# Editing a nanobody against Streptomyces Cas2

The target is the CRISPR-associated endoribonuclease Cas2 from Streptomyces: MMDLLLTYDVDTTSPEGAKRLRRVAKLCEGYGLRVQKSVFEIVADDAELLRLLARIDSTIDTERDSIRIYRLPHNGLADVQTLGIARVQSHRDDLVL

The starting binder is a nanobody of 117 residues: EVQLVESGGGLVQTGGSLRLSCTASGSISSFVLLGWYRQVPGTQYELVAGINSGGSTNYEDSVKGRFTISRDNAKNTLYLQMNSLKPEDTGMYYCAGFRLGESGLSWGQGTQVTVSS

Backbone model:
């Protein structure tokens, strides 16, 4: 299992872009927790990540949109500090995604 | 940009074998994840097999025991050995790879595999 932080920036200057944003968000909700508007915390194995990436790639416009995925150190999602409005949840061992 | 080019597809009878190759224009070791996908036109890509930088592999249940993914970093090539082929294995096969810090996957152009009864 890998601890991942996924961020996206979808070009929403068109109705098609707004639709892509909604679709990317919905895909990511199937794999992880939305912690900010365009930021997801994901715990995945290699196959789950490869499936997610293929679905996102078929959804985004590679000329207009960007996705960034950061691989965190082992158990890195358990070591998050928050300020302001936040809900603290344990990761995969306590939360089914 | 690293380009991926597939080869080795073709027409084969049920029970036959094929070996797909995917050659990278740059260092294949730069990919943290590599995979083979297949698609029947009008459908979503199906992950067939994957391999990580440490050599750990994964397979779709329908191909376990029949297909083997491997790579040769010295040749910058990813392989898919396909044995005991069935008509349901027919499709366009793509290699794809993921590097950290990149948006999305790098895809090849695909190679057609057709399994006749």
């Amino acid at each position: 299992m890998m601890d991942l932080l996924l961020t996206y920036d979808v070009d929403t200057t068109s109705p098609e872009g707004a639709k892509r944003l909604r679709r990317v968000a919905k895909l990511c909700e199937g794999y992880g927790l939305r912690v900010q508007k365009s930021v997801f915390e994901i715990v995945a194995d290699d196959a789950e990540l490869l499936r997610l990436l293929a679905r996102i790639d078929s959804t985004i416009d590679t000329e207009r949109d960007s996705i960034r995925i950061y691989r965190l150190p082992h158990n890195g999602l358990a070591d998050v500090q928050t300020l302001g409005i936040a809900r603290v949840q344990s990761h995969r061992d306590d939360l089914v995604l | 940009e690293v380009q991926l080019v597939e080869s080795g597809g073709g027409l084969v009878q049920t029970g036959g074998s094929l070996r797909l190759s995917c050659t990278a224009s740059g260092s294949i070791s730069s990919f943290v994840l590599l995979g083979w996908y297949r698609q029947v036109p009008g459908t979503q890509y199906e992950l067939v097999a994957g391999i990580n930088s440490g050599g750990s592999t994964n397979y779709e249940d329908s191909v376990k025991g029949r297909f083997t993914i491997s790579r040769d970093n010295a040749k910058n090539t990813l392989y898919l050995q396909m044995n005991s082929l069935k008509p349901e294995d027919t499709g366009m096969y793509y290699c794809a790879g993921f590097r950290l810090g990149e948006s999305g996957l790098s895809w090849g152009q695909g190679t057609q595999v057709t399994v006749s009864s």

The site on Cas2 combines a helical face, from Asp46 to Ser58, with strand residues including Ile69 and Arg71. The nanobody covers the helix with Leu33 of CDR1, Asn52 and Asn58 of CDR2, Phe98 and Leu105 of CDR3, and the framework residues Tyr37, Leu47 and Trp107. Its Phe98 and Leu100 reach the strand. Numbering is sequential along each chain and follows no antibody scheme.

All structures and binding effects here are computed, not measured. Each round makes one edit to the incumbent, the best nanobody so far.

## Round 1: Position 105

Arginine in place of Leu105 is strongly disfavored by the calculation. In the incumbent, this CDR3 leucine rests against Leu53 and Ala54 of the target helix, whereas the variant has no reliable bound structure. A long, charged side chain probably suits this nonpolar patch poorly.

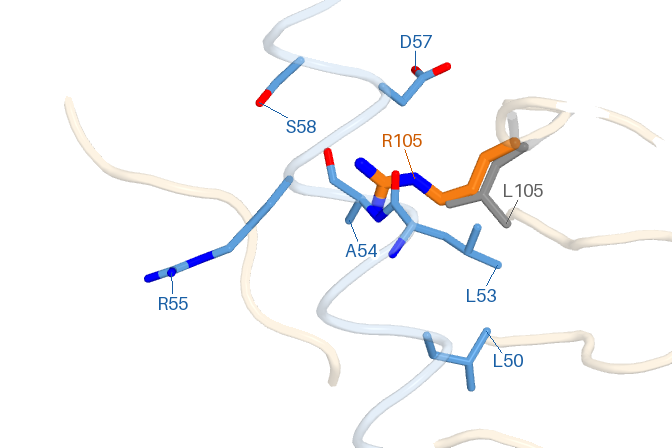
Arginine in place of Leu105, overlaid on the earlier pose near target Leu53, Ala54 and Asp57, with the old side chain gray, the new one orange and target residues blue. Only one of the repeated predictions is pictured each time, with dashes for its possible hydrogen bonds; only those that persist from model to model count as bonds in the text.

## Round 2: Position 33

With isoleucine in place of Leu33, predicted affinity falls. The CDR1 leucine touches target Asp46, Leu49 and Leu50, and isoleucine loses the Leu49 contact. Since the two side chains are isomers, the likely cause is shape: isoleucine branches closer to the backbone.

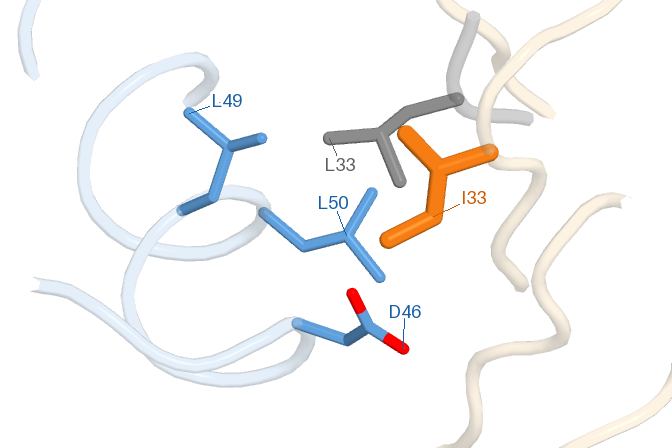
Isoleucine in place of Leu33, with target Asp46, Leu49 and Leu50.

## Round 3: Position 105

Valine in place of Leu105 sharply reduces predicted binding. The packing on target Leu53 and Ala54 gives way to an uncertain pose. Valine is nonpolar but shorter than leucine, which suggests that reach and shape matter here along with hydrophobicity.

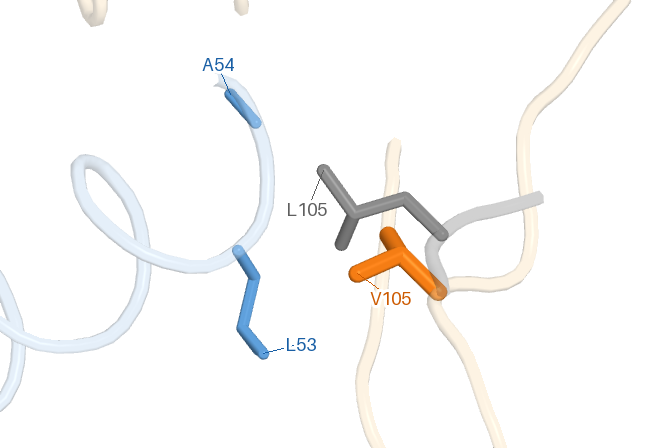
Valine in place of Leu105, with target Leu53 and Ala54.

## Round 4: Position 105

Predicted affinity falls steeply with glutamine in place of Leu105. Again the complex cannot be modelled with confidence. Glutamine is long enough, but would bring a polar amide to target Leu53 and Ala54. This patch appears to need both the shape and the hydrocarbon surface of leucine.

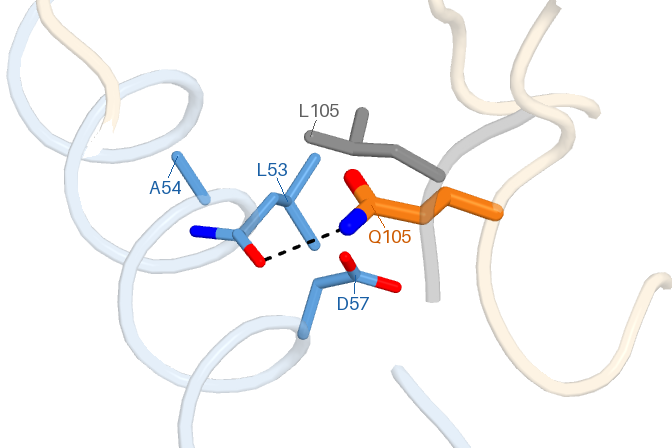
Glutamine in place of Leu105, with target Leu53, Ala54 and Asp57.

## Round 5: Position 33

The calculation strongly disfavors histidine in place of Leu33. No dependable pose emerges, so new contacts cannot be assigned. A flat, polar ring is plausibly a poor substitute for leucine against target Leu49 and Leu50.

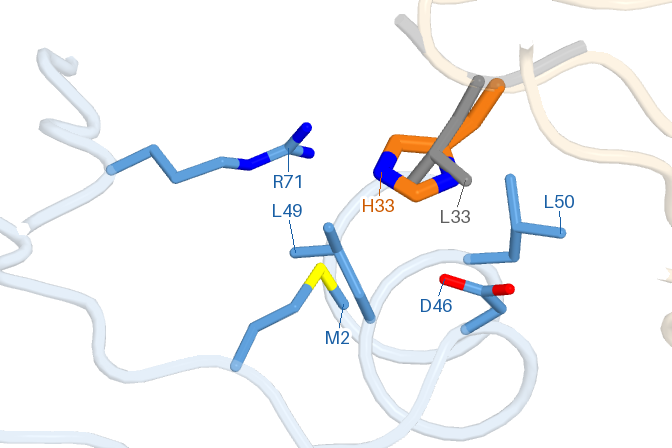
Histidine in place of Leu33, with target Met2, Asp46, Leu49, Leu50 and Arg71.

## Round 6: Position 58

Phenylalanine in place of Asn58 reduces predicted binding. The CDR2 asparagine lies against target Ala47, and the ring extends that contact to Asp46 and Leu50. Elsewhere, binder Glu60 gains a salt bridge to target Arg51, and binder Phe98 meets target Leu49. These gains do not explain the decline, although covering the charged Asp46 with a nonpolar ring may carry a cost.

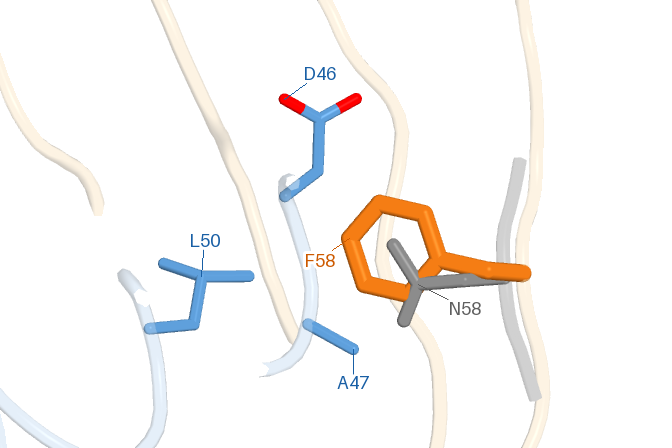
Phenylalanine in place of Asn58, with target Asp46, Ala47 and Leu50.

## Round 7: Position 100

With phenylalanine in place of Leu100, predicted affinity rises. This CDR3 leucine packs only against target Arg71, while the ring also reaches Leu4 and Ile69. Nearby, binder Phe98 gains contact with target Leu49. A broad aromatic face probably covers the nonpolar strand surface more fully, and such rings also pack well against arginine. The Phe100 variant becomes the incumbent.

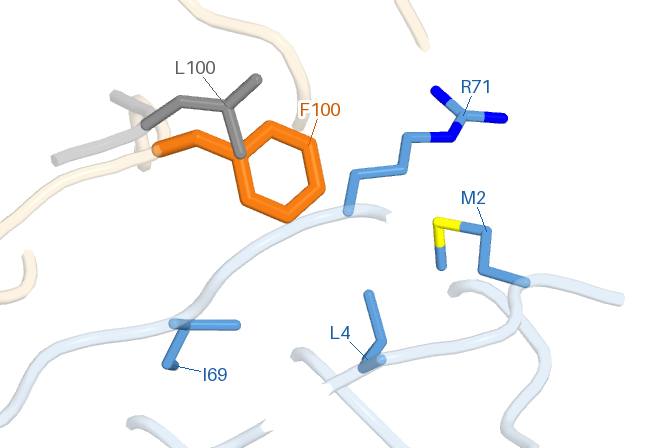
Phenylalanine in place of Leu100, with target Met2, Leu4, Ile69 and Arg71.

## Round 8: Position 33

Asparagine in place of Leu33 greatly reduces predicted binding. Leucine's contacts with target Asp46, Leu49 and Leu50 are replaced by no trustworthy arrangement. Asparagine branches as leucine does but is polar, so a similar outline seems insufficient beside the target's leucines.

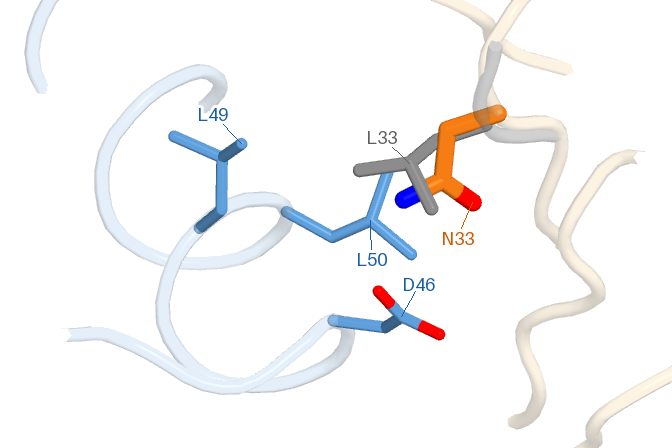
Asparagine in place of Leu33, overlaid on the earlier pose with target Asp46, Leu49 and Leu50.

## Round 9: Position 102

Glutamine in place of Glu102 leaves predicted binding essentially unchanged. The CDR3 glutamate packs against target Arg68 and forms a salt bridge with it, whereas glutamine makes no persistent contact. Binder Phe98 and Phe100 also lose touch with target Ile69. The salt bridge may be worth little because water competes for both charges. The incumbent keeps Glu102.

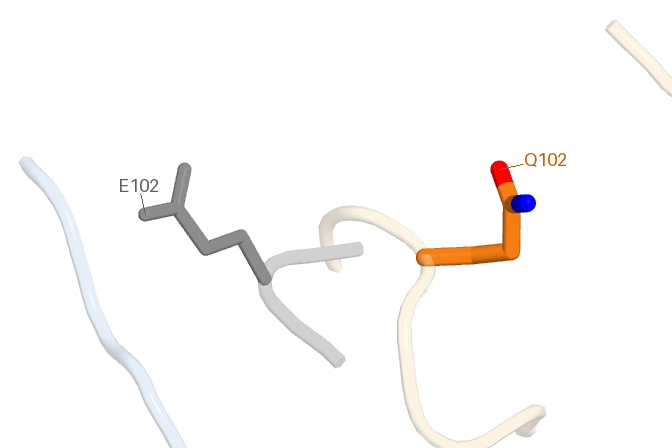
Glutamine in place of Glu102, with the old binder overlaid on the new pose and no target residue near enough to show.

## Round 10: Position 28

The calculation is largely indifferent to leucine in place of Ile28. Neither side chain at this CDR1 position stays in contact with the target, which is consistent with a conservative edit having little effect. Ile28 remains.

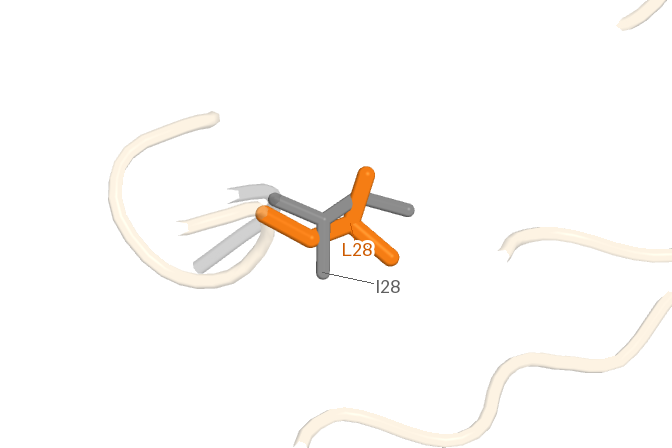
Leucine in place of Ile28, with no target residue near enough to show.

## Round 11: Position 32

Aspartate in place of Val32 is favored by the calculation. The CDR1 valine only grazes target Arg71, and aspartate makes no lasting target contact. Meanwhile, contact with target Leu49 passes from binder Phe98 to Phe100. Attraction to Arg71 at a distance or a shift in the loops could contribute, but the contacts do not establish a cause. The incumbent now carries Asp32 and Phe100.

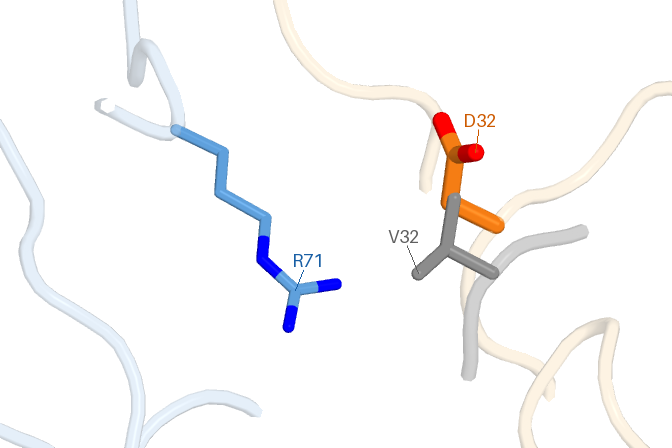
Aspartate in place of Val32, with target Arg71.

## Round 12: Position 33

Predicted affinity falls with phenylalanine in place of Leu33. The ring keeps the contacts with target Asp46, Leu49 and Leu50 and adds Met2, so lost contacts cannot be the explanation. Taken together, the edits here suggest a close fit for leucine: other nonpolar shapes do worse, and polar side chains much worse.

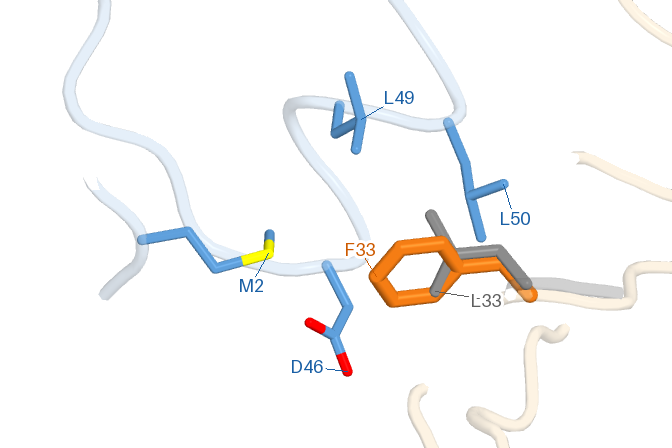
Phenylalanine in place of Leu33, with target Met2, Asp46, Leu49 and Leu50.

## Round 13: Position 50

Arginine in place of Gly50 causes a large fall in predicted affinity. The CDR2 glycine only brushes target Leu50, whereas arginine packs against Leu50 and Asp46 and forms a salt bridge with the latter. Binder Phe98 and Phe100 gain contacts with target Leu49 and Met2, respectively, but binder Asn58 loses target Ala47. Crowding, or the cost of burying a charge, may outweigh the new interactions.

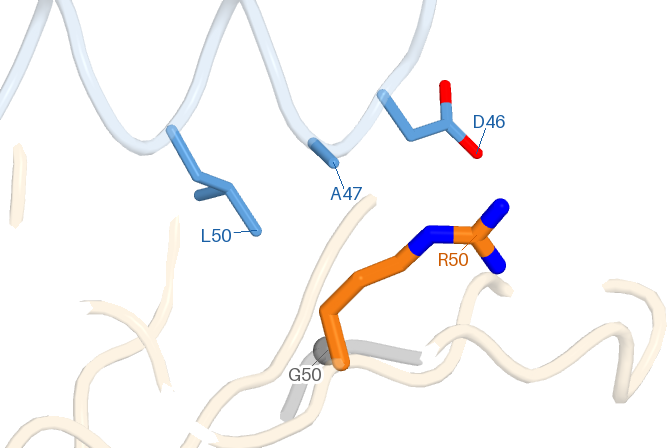
Arginine in place of Gly50, with target Asp46, Ala47 and Leu50.

## Round 14: Position 103

With asparagine in place of Ser103, predicted binding is about the same. Both small polar side chains make only glancing contact with target Ile67, so this CDR3 position probably contributes little. The incumbent's salt bridge between binder Glu60 and target Arg51 disappears without evident cost. Ser103 is retained.

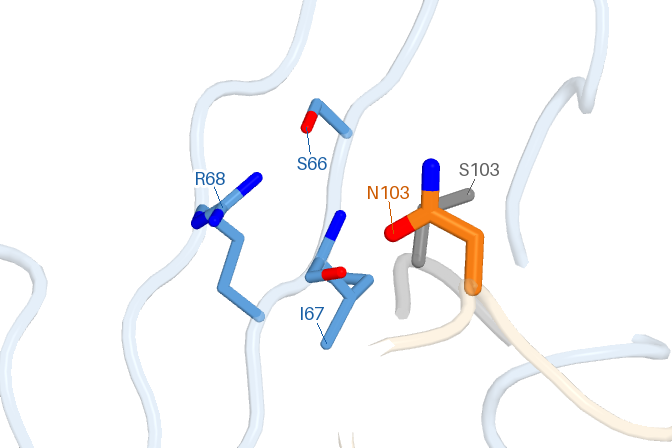
Asparagine in place of Ser103, with target Ser66, Ile67 and Arg68.

## Round 15: Position 98

Tyrosine in place of Phe98 makes little difference to predicted affinity. Phenylalanine lies against target Leu53 and Ile69, while tyrosine keeps only Leu53. Ring packing on the helix may be the more important part of this residue's role. The incumbent keeps Phe98.

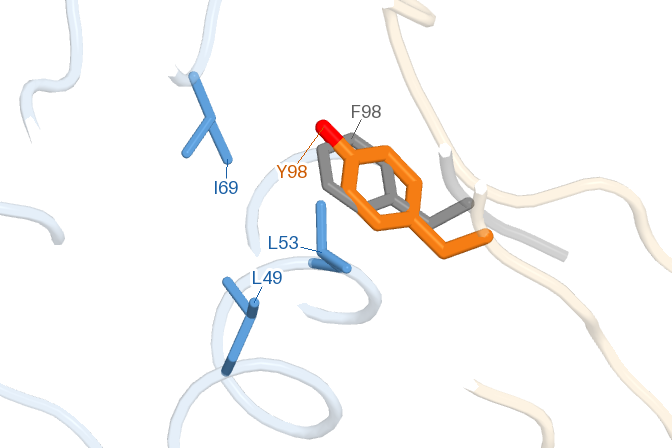
Tyrosine in place of Phe98, with target Leu49, Leu53 and Ile69.

## Round 16: Position 100

Predicted binding holds steady with tyrosine in place of Phe100. The ring stays on target Leu49, Ile69 and Arg71 but loses Leu4, and binder Ser103 gains a hydrogen bond to the backbone of target Ile67. The advantage over leucine therefore seems to come from the aromatic ring generally, without requiring the Leu4 contact. Phe100 stays.

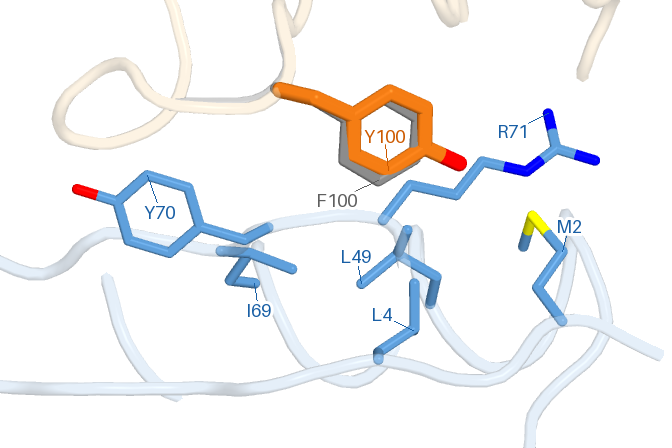
Tyrosine in place of Phe100, with target Leu4, Leu49, Ile69 and Arg71.

## The final design

The best design is the incumbent from round 11: EVQLVESGGGLVQTGGSLRLSCTASGSISSFDLLGWYRQVPGTQYELVAGINSGGSTNYEDSVKGRFTISRDNAKNTLYLQMNSLKPEDTGMYYCAGFRFGESGLSWGQGTQVTVSS

It has aspartate in place of Val32 and phenylalanine in place of Leu100. Its predicted binding is greatly improved over the start, although the modelled interface is only moderately confident.

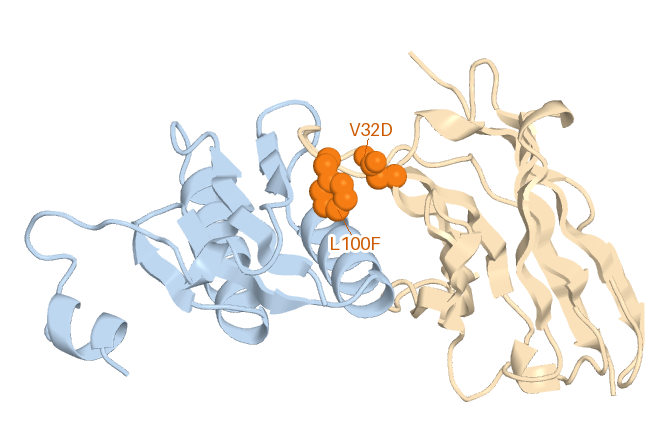
The final complex, with the target pale blue, the binder pale orange and the changed side chains, Asp32 and Phe100, as orange spheres.

## What this target wants from a binder

The predictions favor closely fitted nonpolar side chains on the target helix. Binder position 33 does best with leucine against target Leu49 and Leu50, as does position 105 against Leu53 and Ala54. Aromatic rings suit binder position 98, on target Leu53, and position 100, on Leu49, Ile69 and Arg71; phenylalanine and tyrosine serve about equally. Aspartate is preferred to valine at binder position 32, for reasons that remain uncertain.

Other modelled contacts support this core, though no edit tests them. Binder Tyr37 and Leu47 pack on the helix, and Tyr37 donates a hydrogen bond to the backbone of target Leu50. Binder Asn52 and Trp107 hydrogen-bond to target Asp46 and Asp57, respectively, and the backbone of binder Gly101 bonds to target Arg68 and Ile69.

The predictions argue against polar or differently shaped residues at binder positions 33 and 105, arginine in place of Gly50, and phenylalanine in place of Asn58. The salt bridges to target Arg51 and Arg68 appear dispensable, and an added contact or charge pair is not in itself a sign of better predicted binding.